# Designing a minibinder against a bacterial GNAT family N-acetyltransferase

This site poses a mixed chemical problem. Exposed leucines and prolines lie among acidic side chains, mostly on loops, so a binder has to cover greasy surface without stranding charges or backbone groups away from water. The target is a bacterial GNAT family N-acetyltransferase, and the binder is a helical protein of 74 residues. Every structure and binding outcome here is computed rather than measured.

Target sequence: MIKTIGGTPYNSEIRMQKCTHYSEWEMAKKLRNTYFFDPLGLEDPYTWTFNHNDHVHLCLYHGVEMIGYAHIQLWPDHRAALRIFVINESHRKKGFGSQFLHLCERWLKTQGVQCLHDEARIDAVKFYRQNGYVEMPFQDPSGEPPSLEDVAMGKKL

Starting binder: SAKEQFVKVIRKSYKHQHGKDLSESDARELLKEVFKEVDKEEGIKEEDADDFDPRQMFWLRKVFAKRAMRYKAR

Predicted complex (target, then binder):
Amino acid sequence: MIKTIGGTPYNSEIRMQKCTHYSEWEMAKKLRNTYFFDPLGLEDPYTWTFNHNDHVHLCLYHGVEMIGYAHIQLWPDHRAALRIFVINESHRKKGFGSQFLHLCERWLKTQGVQCLHDEARIDAVKFYRQNGYVEMPFQDPSGEPPSLEDVAMGKKL
Amino acid sequence: SAKEQFVKVIRKSYKHQHGKDLSESDARELLKEVFKEVDKEEGIKEEDADDFDPRQMFWLRKVFAKRAMRYKAR
């Protein structure tokens, strides 16, 4: 049990871990569909990445509840891409997003990653900028063209 | 076909966002408008659609879905 003495207790209840159990994978699929694929009317074609060495799937817990999810793809040359980053809607605007992003960045640094890239929706650009990201064009090693709608951003870790 | 998949994505995404059906003729018009932009920006041509690989197909489906969400019929 960890509580910040004199601080807010919500920070002491946050932990990040890799998705490994069946229940975590089911929740990852739910968060992916709820916040990314269903609003676009698309079926998720990327669940194969759940069992792939270059793809990391991270769960954010607040107590016993999984409240956030991130999908990171590791790239050559000490780079990575944040493919999905989401906080459950009911837990937003409480600082959890920035805390989760910083946990991801710390973990990526231990993995030798020197730059984290993201194609940010227009309405998320301010969030990334507040967390030290800048507009930063990049080439996806898979050859995928840049998004026509999103802003290419990056942060040196 | 690839173009029929795109028409289906446009209509599904439009209905999801706007709560009403988009006509097939409006969906095909949007498809043509988007392909003009995609050709200009990336060199991806509508006439090559039956040869698109799975990554191009999904990338394009995302483009069409996002444009359908913003499309104003009429």

Binder helix 1 lies against target residues Asp38 to Leu42, helix 2 meets the target loop running from Ser142 to Asp150, and helix 4 spans both. Each step mutates the template, meaning the best design so far.

## Step 1: Ser13→Thr, Glu37→Asn, Glu42→Leu

Binder Ser13 hydrogen-bonds to the backbone of target Leu40, Glu37 grazes target Leu148, and Glu42 rests on target Pro145. The predicted effect of these mutations on binding is negative. The variant cannot be placed reliably, so there are no new contacts to inspect, and no single mutation can be blamed.

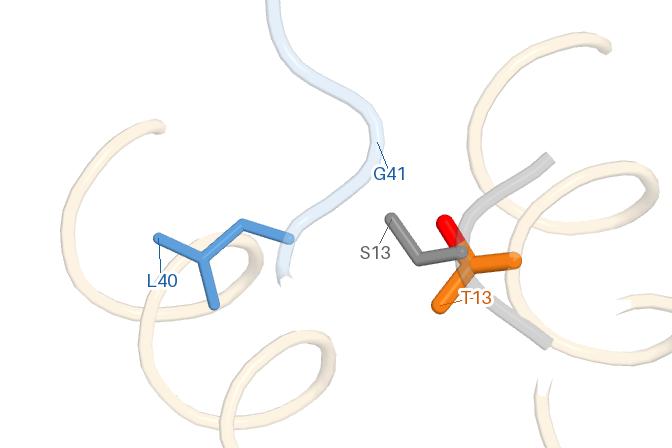
Ser13→Thr overlaid on the template's pose near target Leu40 and Gly41, with the old side chain gray, the new one orange and the target blue. Dashes in these pictures mark polar contacts in a single prediction; the text goes by what most predictions agree on, which may be fewer bonds.

## Step 2: Arg55→Gln, Lys62→Asn, Ala65→Ile

On helix 4, Arg55 hydrogen-bonds to the backbone of target Ser142, Lys62 pairs with target Glu144, and Ala65 touches target Leu40 and Leu42. This combination is predicted to hurt binding. No dependable pose emerges. Removing positive charge beside an acidic loop could be responsible, as could crowding by isoleucine.

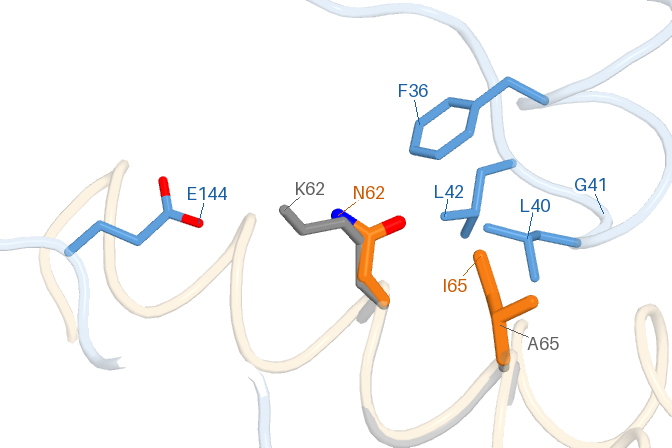
Ala65→Ile and Lys62→Asn overlaid on the template's pose, near target Leu40, Leu42 and Glu144.

## Step 3: Trp59→Phe

Binder Trp59 lies against target Glu144, Pro145 and Leu148 and hydrogen-bonds to the Pro145 backbone. For binding, the swap is computed to be unfavorable. The docking becomes uncertain. Phenylalanine is aromatic but smaller and lacks the indole NH, so I suspect lost surface, the lost bond, or both.

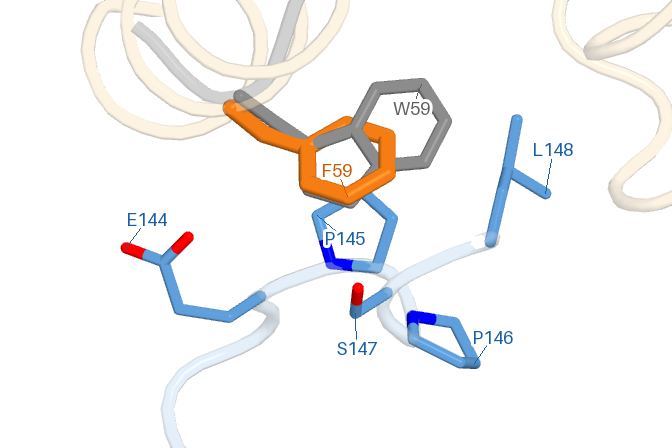
Trp59→Phe beside target residues Glu144 to Leu148.

## Step 4: Ser13→Asn

This mutation replaces the helix 1 serine bonded to the backbone of target Leu40. The variant probably binds worse, according to the prediction. It finds no convincing position on the target. Asparagine can also hydrogen-bond, which suggests trouble with size or geometry.

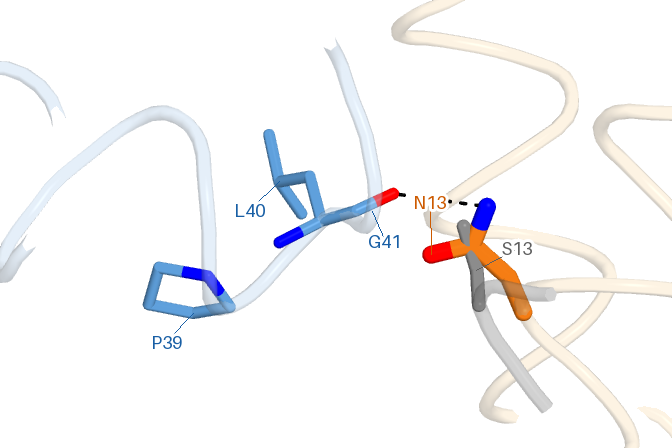
Ser13→Asn beside target Pro39, Leu40 and Gly41.

## Step 5: Glu37→Asp, Glu42→Lys, Trp59→His

All three binder residues face one loop: Glu37 brushes target Leu148, Glu42 meets target Pro145, and Trp59 bonds to that proline's backbone. Against the template, predicted affinity is lower. The binding mode is unresolved. Losing tryptophan may be enough, given step 3, although the other mutations could contribute.

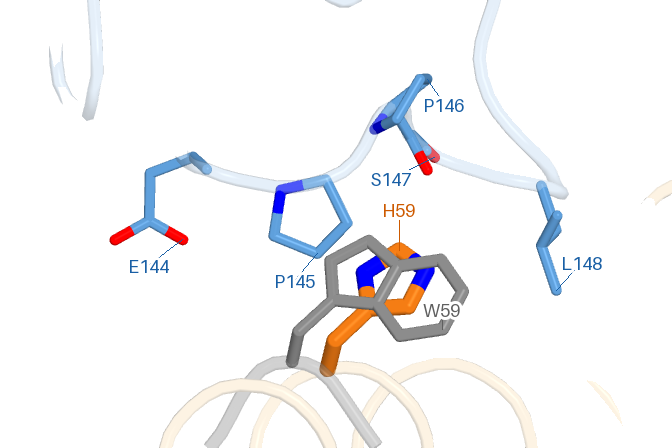
Trp59→His beside target residues Glu144 to Leu148.

## Step 6: His16→Tyr, Glu42→Tyr, Ala65→Trp

Binder His16 touches target Asp38 and Pro39, bonding to the Asp38 backbone. Glu42 contacts target Pro145, and Ala65 sits against target Leu40 and Leu42. The modelled effect on binding is negative, and the complex has no trustworthy arrangement. Tryptophan may not fit where alanine sat, but the three effects cannot be separated.

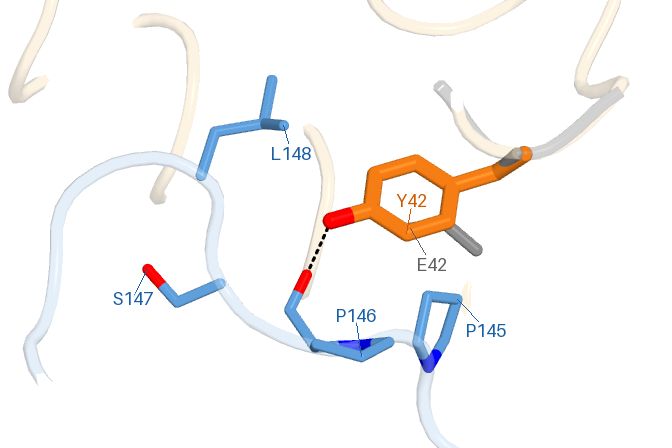
Glu42→Tyr beside target residues Pro145 to Leu148.

## Step 7: Glu37→Val

Let's talk about replacing binder Glu37, which only skims target Leu148. Predicted binding hardly changes. Valine makes no lasting contact with the target, as might be expected at the rim of an interface. The starting design remains the template.

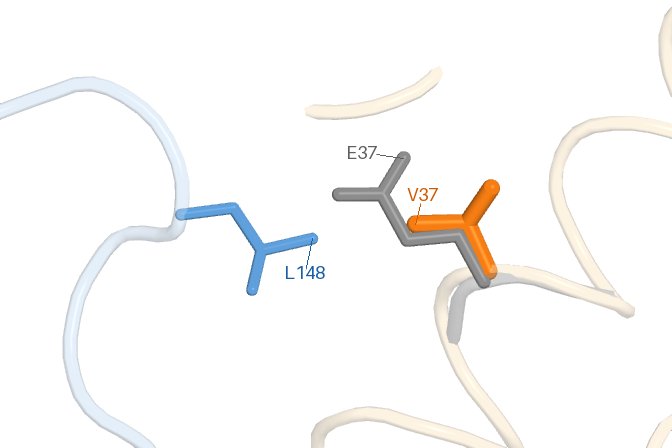
Glu37→Val near target Leu148.

## Step 8: Ala73→Pro

Ala73 sits in a loop near the binder's C terminus, with no persistent target contact. The prediction for proline is favorable, and this variant becomes the template. Pro73 makes no stable contact either, so the interface does not explain the gain. Proline's restricted backbone might steady the end of the chain.

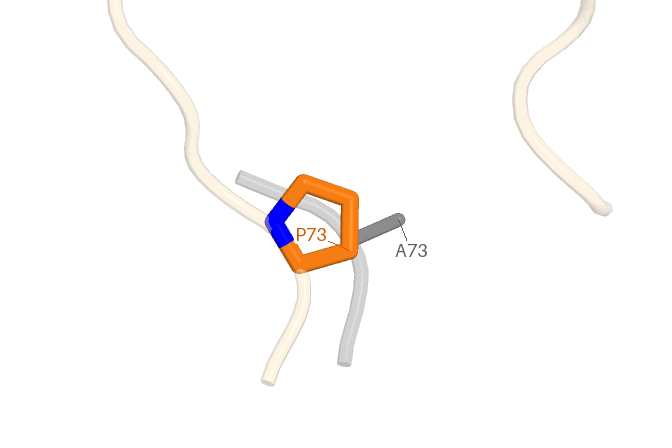
Ala73→Pro, with no target residue close enough to draw.

## Step 9: His16→Arg, Glu42→Tyr

In this template, His16 leans on target Asp38 and Pro39, and Glu42 on target Pro145. The double variant is expected to bind better, and both mutations are kept.

Arg16 hydrogen-bonds to the backbone of target Asp38, and binder Lys12 gains a bond to that of target Gly41. Tyr42 spreads over target Pro145, Pro146 and Leu148 and bonds to the Pro146 backbone. Aromatic rings stack well on prolines, which plausibly helps, though the credit belongs to the pair. The same tyrosine appears in step 6, so that loss probably reflects its companions or the earlier template.

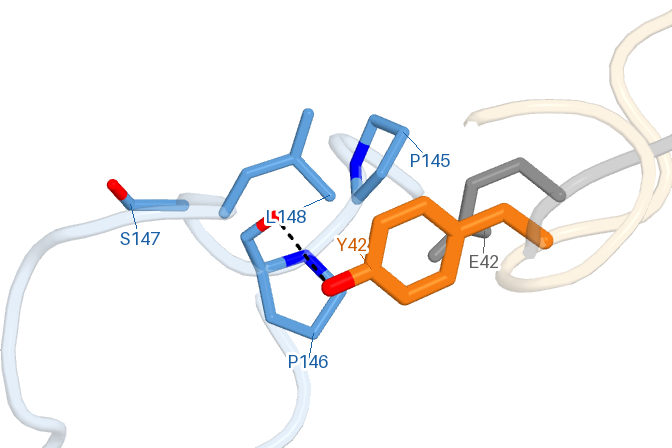
Glu42→Tyr beside target Pro145, Pro146, Ser147 and Leu148.

## Step 10: Lys12→Arg, Trp59→Phe, Arg61→Glu

Binder Lys12 bonds to the backbone of target Gly41, Trp59 to that of target Pro145, and Arg61 touches target Leu42. Computed affinity is lower than the template's.

Arg12 and Glu61 preserve their predecessors' contacts, and Tyr42 adds a bond to the backbone of target Leu148. However, Phe59 cannot make the Pro145 bond, and both it and binder Val63 lose touch with Leu148. Position 59 is my main suspect.

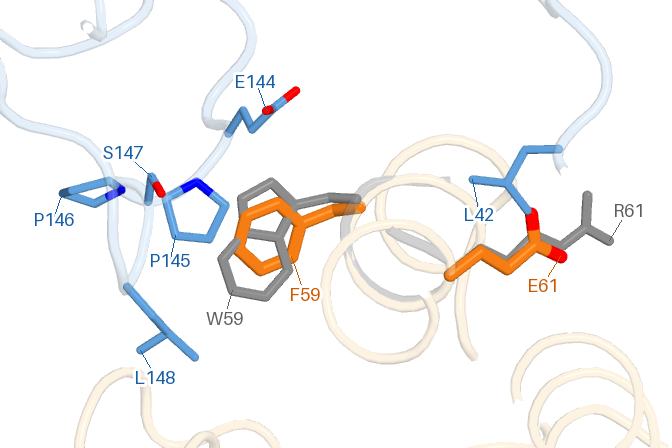
Trp59→Phe and Arg61→Glu with target Leu42 and Glu144 to Leu148.

## Step 11: Trp59→Phe

Here only binder Trp59 changes, while it still covers target Glu144, Pro145 and Leu148. The predicted effect on binding is strongly negative. Phenylalanine retains Glu144 and Pro145 but gives up Leu148 and the backbone bond, and binder Arg55 loses its hydrogen bond to target Ser142. The indole seems to help seat this whole loop.

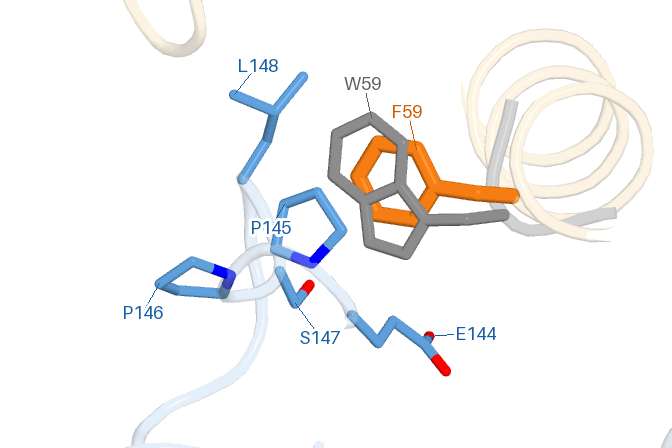
Trp59→Phe with target residues Glu144 to Leu148.

## Step 12: Glu41→Lys, Val63→Thr, Lys66→Arg

Binder Glu41 and Val63 both contact target Leu148, while Lys66 lies on target Leu40. This trio is predicted to help binding, and all three enter the template.

Arg66 reaches target Glu149 and forms a salt bridge with target Asp150. Thr63 holds on to Leu148, and binder Glu37 and Val38 close around that leucine as Lys41 and Trp59 withdraw. Binder Arg67 settles against Glu149, while Ser13 loses its bond to Leu40. Better charge complementarity with the acidic loop is a reasonable explanation, though no mutation is isolated.

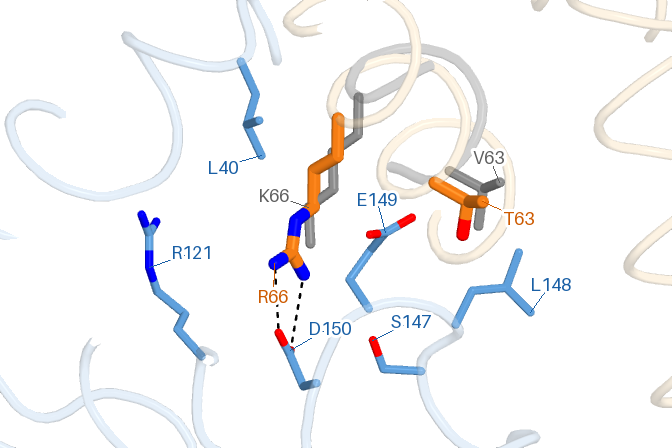
Lys66→Arg and Val63→Thr near target Leu40, Leu148, Glu149 and Asp150.

## Step 13: Arg16→Tyr, Tyr42→Asn

Binder Arg16 bonds to the backbone of target Asp38, and Tyr42 covers target Pro145, Pro146 and Leu148. The pair of mutations is modelled as unfavorable.

Tyr16 touches target Asp38 and Pro39 without that bond. Asn42 keeps the Pro146 backbone bond but packs against only Pro145. Binder Ser13 regains its bond and Lys41 its Leu148 contact, apparently too little to offset the lost ring coverage, charge or Asp38 bond.

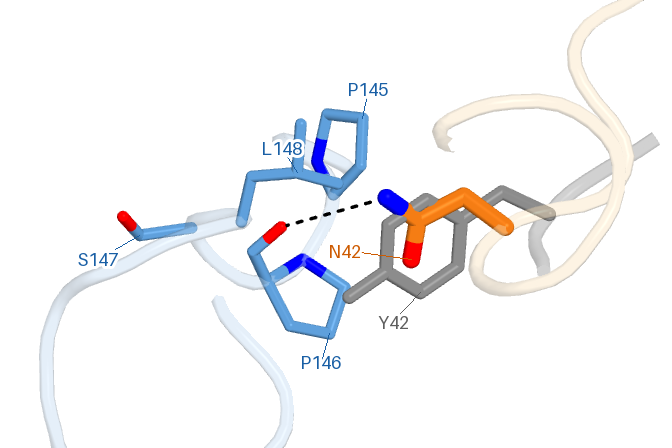
Tyr42→Asn beside target residues Pro145 to Leu148.

## Step 14: Ser13→Ala, Arg16→Lys, Arg55→Lys

Binder Ser13 now only grazes target Leu40. Arg16 touches target Pro39 and Gly41 besides bonding to Asp38, and Arg55 rests on target Ser142. The variant binds better in the prediction and becomes the template.

The new residues keep much the same packing, Lys16 drops the Asp38 bond, and binder Arg66 picks up target Leu40. These contacts do not clearly explain the gain. Alanine may stabilize helix 1 where serine has already lost its partner.

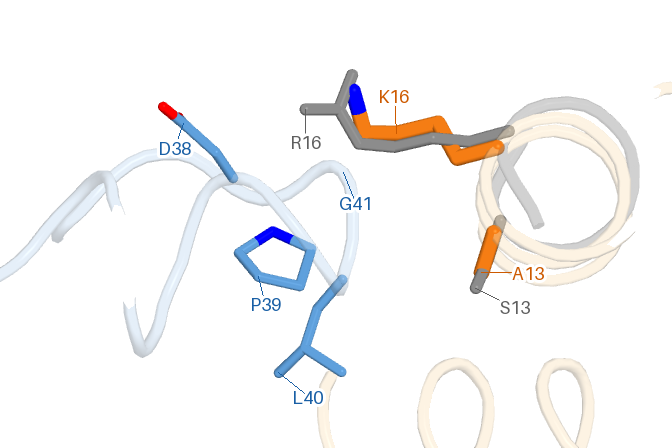
Arg16→Lys and Ser13→Ala beside target residues Asp38 to Gly41.

## Step 15: Tyr42→Leu, Trp59→Tyr, Met69→Val

Binder Tyr42 and Trp59 bond to the backbones of target Pro146 and Pro145, respectively, while Met69 brushes target Pro39 and Leu40. Predicted affinity is far lower than the template's. No credible pose remains, perhaps because both grips on the proline pair are disturbed at once.

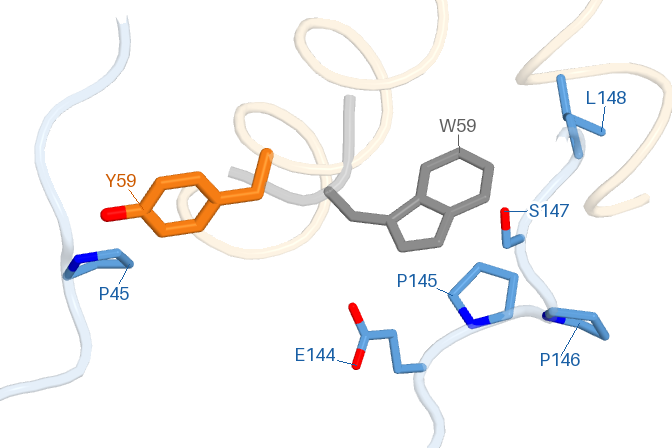
Trp59→Tyr overlaid on the template's pose, near target Pro45 and Glu144 to Leu148.

## Step 16: Trp59→Phe

Binder Trp59 now contacts target Glu144 and Pro145, with its backbone bond intact. The computed effect of phenylalanine on binding is negative.

Phe59 keeps only its packing against Pro145, and binder Arg66 loses its packing against target Glu149. New contacts, including a bond from Tyr42 to the backbone of target Ser147, do not compensate. Since this template's tryptophan is already off target Leu148, its value probably lies in the indole's hydrogen bond and broader face.

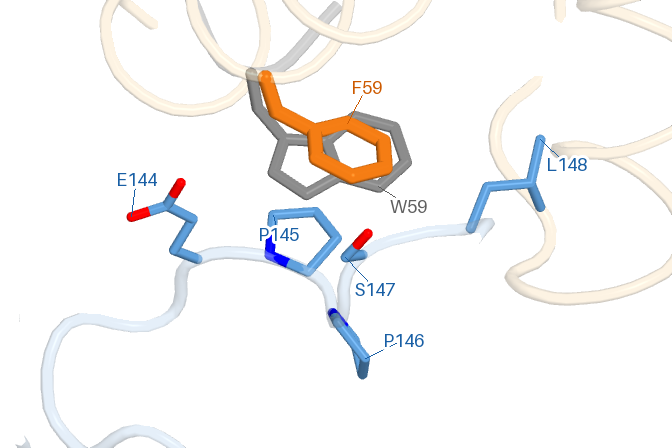
Trp59→Phe alongside target residues Glu144 to Leu148.

## Step 17: Trp59→Phe, Lys62→Tyr

Binder Trp59 holds target Glu144 and Pro145, while Lys62 lightly touches target Leu40, Leu42 and Glu144. Changing both is predicted to hurt binding badly, and the variant's placement is uncertain. Compared with step 16, tyrosine seems to deepen the loss, perhaps through bulk or by removing a charge near Glu144.

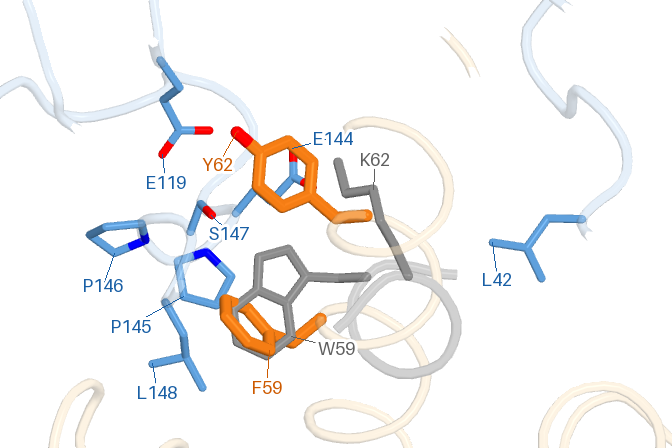
Trp59→Phe and Lys62→Tyr overlaid on the template's pose, near target Leu42, Glu119, Glu144 and Pro145.

## What this target wants from a binder

The best design comes from step 14 and is predicted to bind far better than the start, with a confidently modelled interface. It carries Ser13→Ala, His16→Lys, Glu41→Lys, Glu42→Tyr, Arg55→Lys, Val63→Thr, Lys66→Arg and Ala73→Pro.

Final binder: SAKEQFVKVIRKAYKKQHGKDLSESDARELLKEVFKEVDKKYGIKEEDADDFDPKQMFWLRKTFARRAMRYKPR

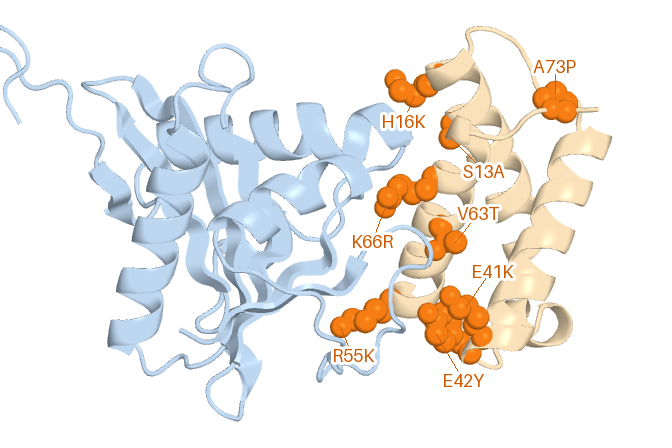
The final complex, with the target pale blue, the binder pale orange and side chains that differ from the start as orange spheres.

The predictions favor aromatic side chains that both cover the target's Pro145 and Pro146 and hydrogen-bond to their backbone. Binder Trp59 has the firmest support, while the case for Tyr42 rests on combined mutations. Nearby, binder Glu37, Val38 and Thr63 surround target Leu148.

They also favor positive charge facing the acidic loop, with binder Arg66 on target Asp150 and binder Arg67 and Arg70 on target Glu149. On helix 1, the preferred designs have lysine or arginine at 16 and a small residue at 13. Binder Phe58 covers target Phe37, Leu42, Pro45 and Tyr46, with binder Val9 also on Leu42, though neither position is varied.

The clearest thing to avoid is replacing Trp59. Larger residues at 13 also fare poorly, as do tyrosine at 16, bulk at 65 and loss of Lys62, although those last three are seen only alongside other mutations.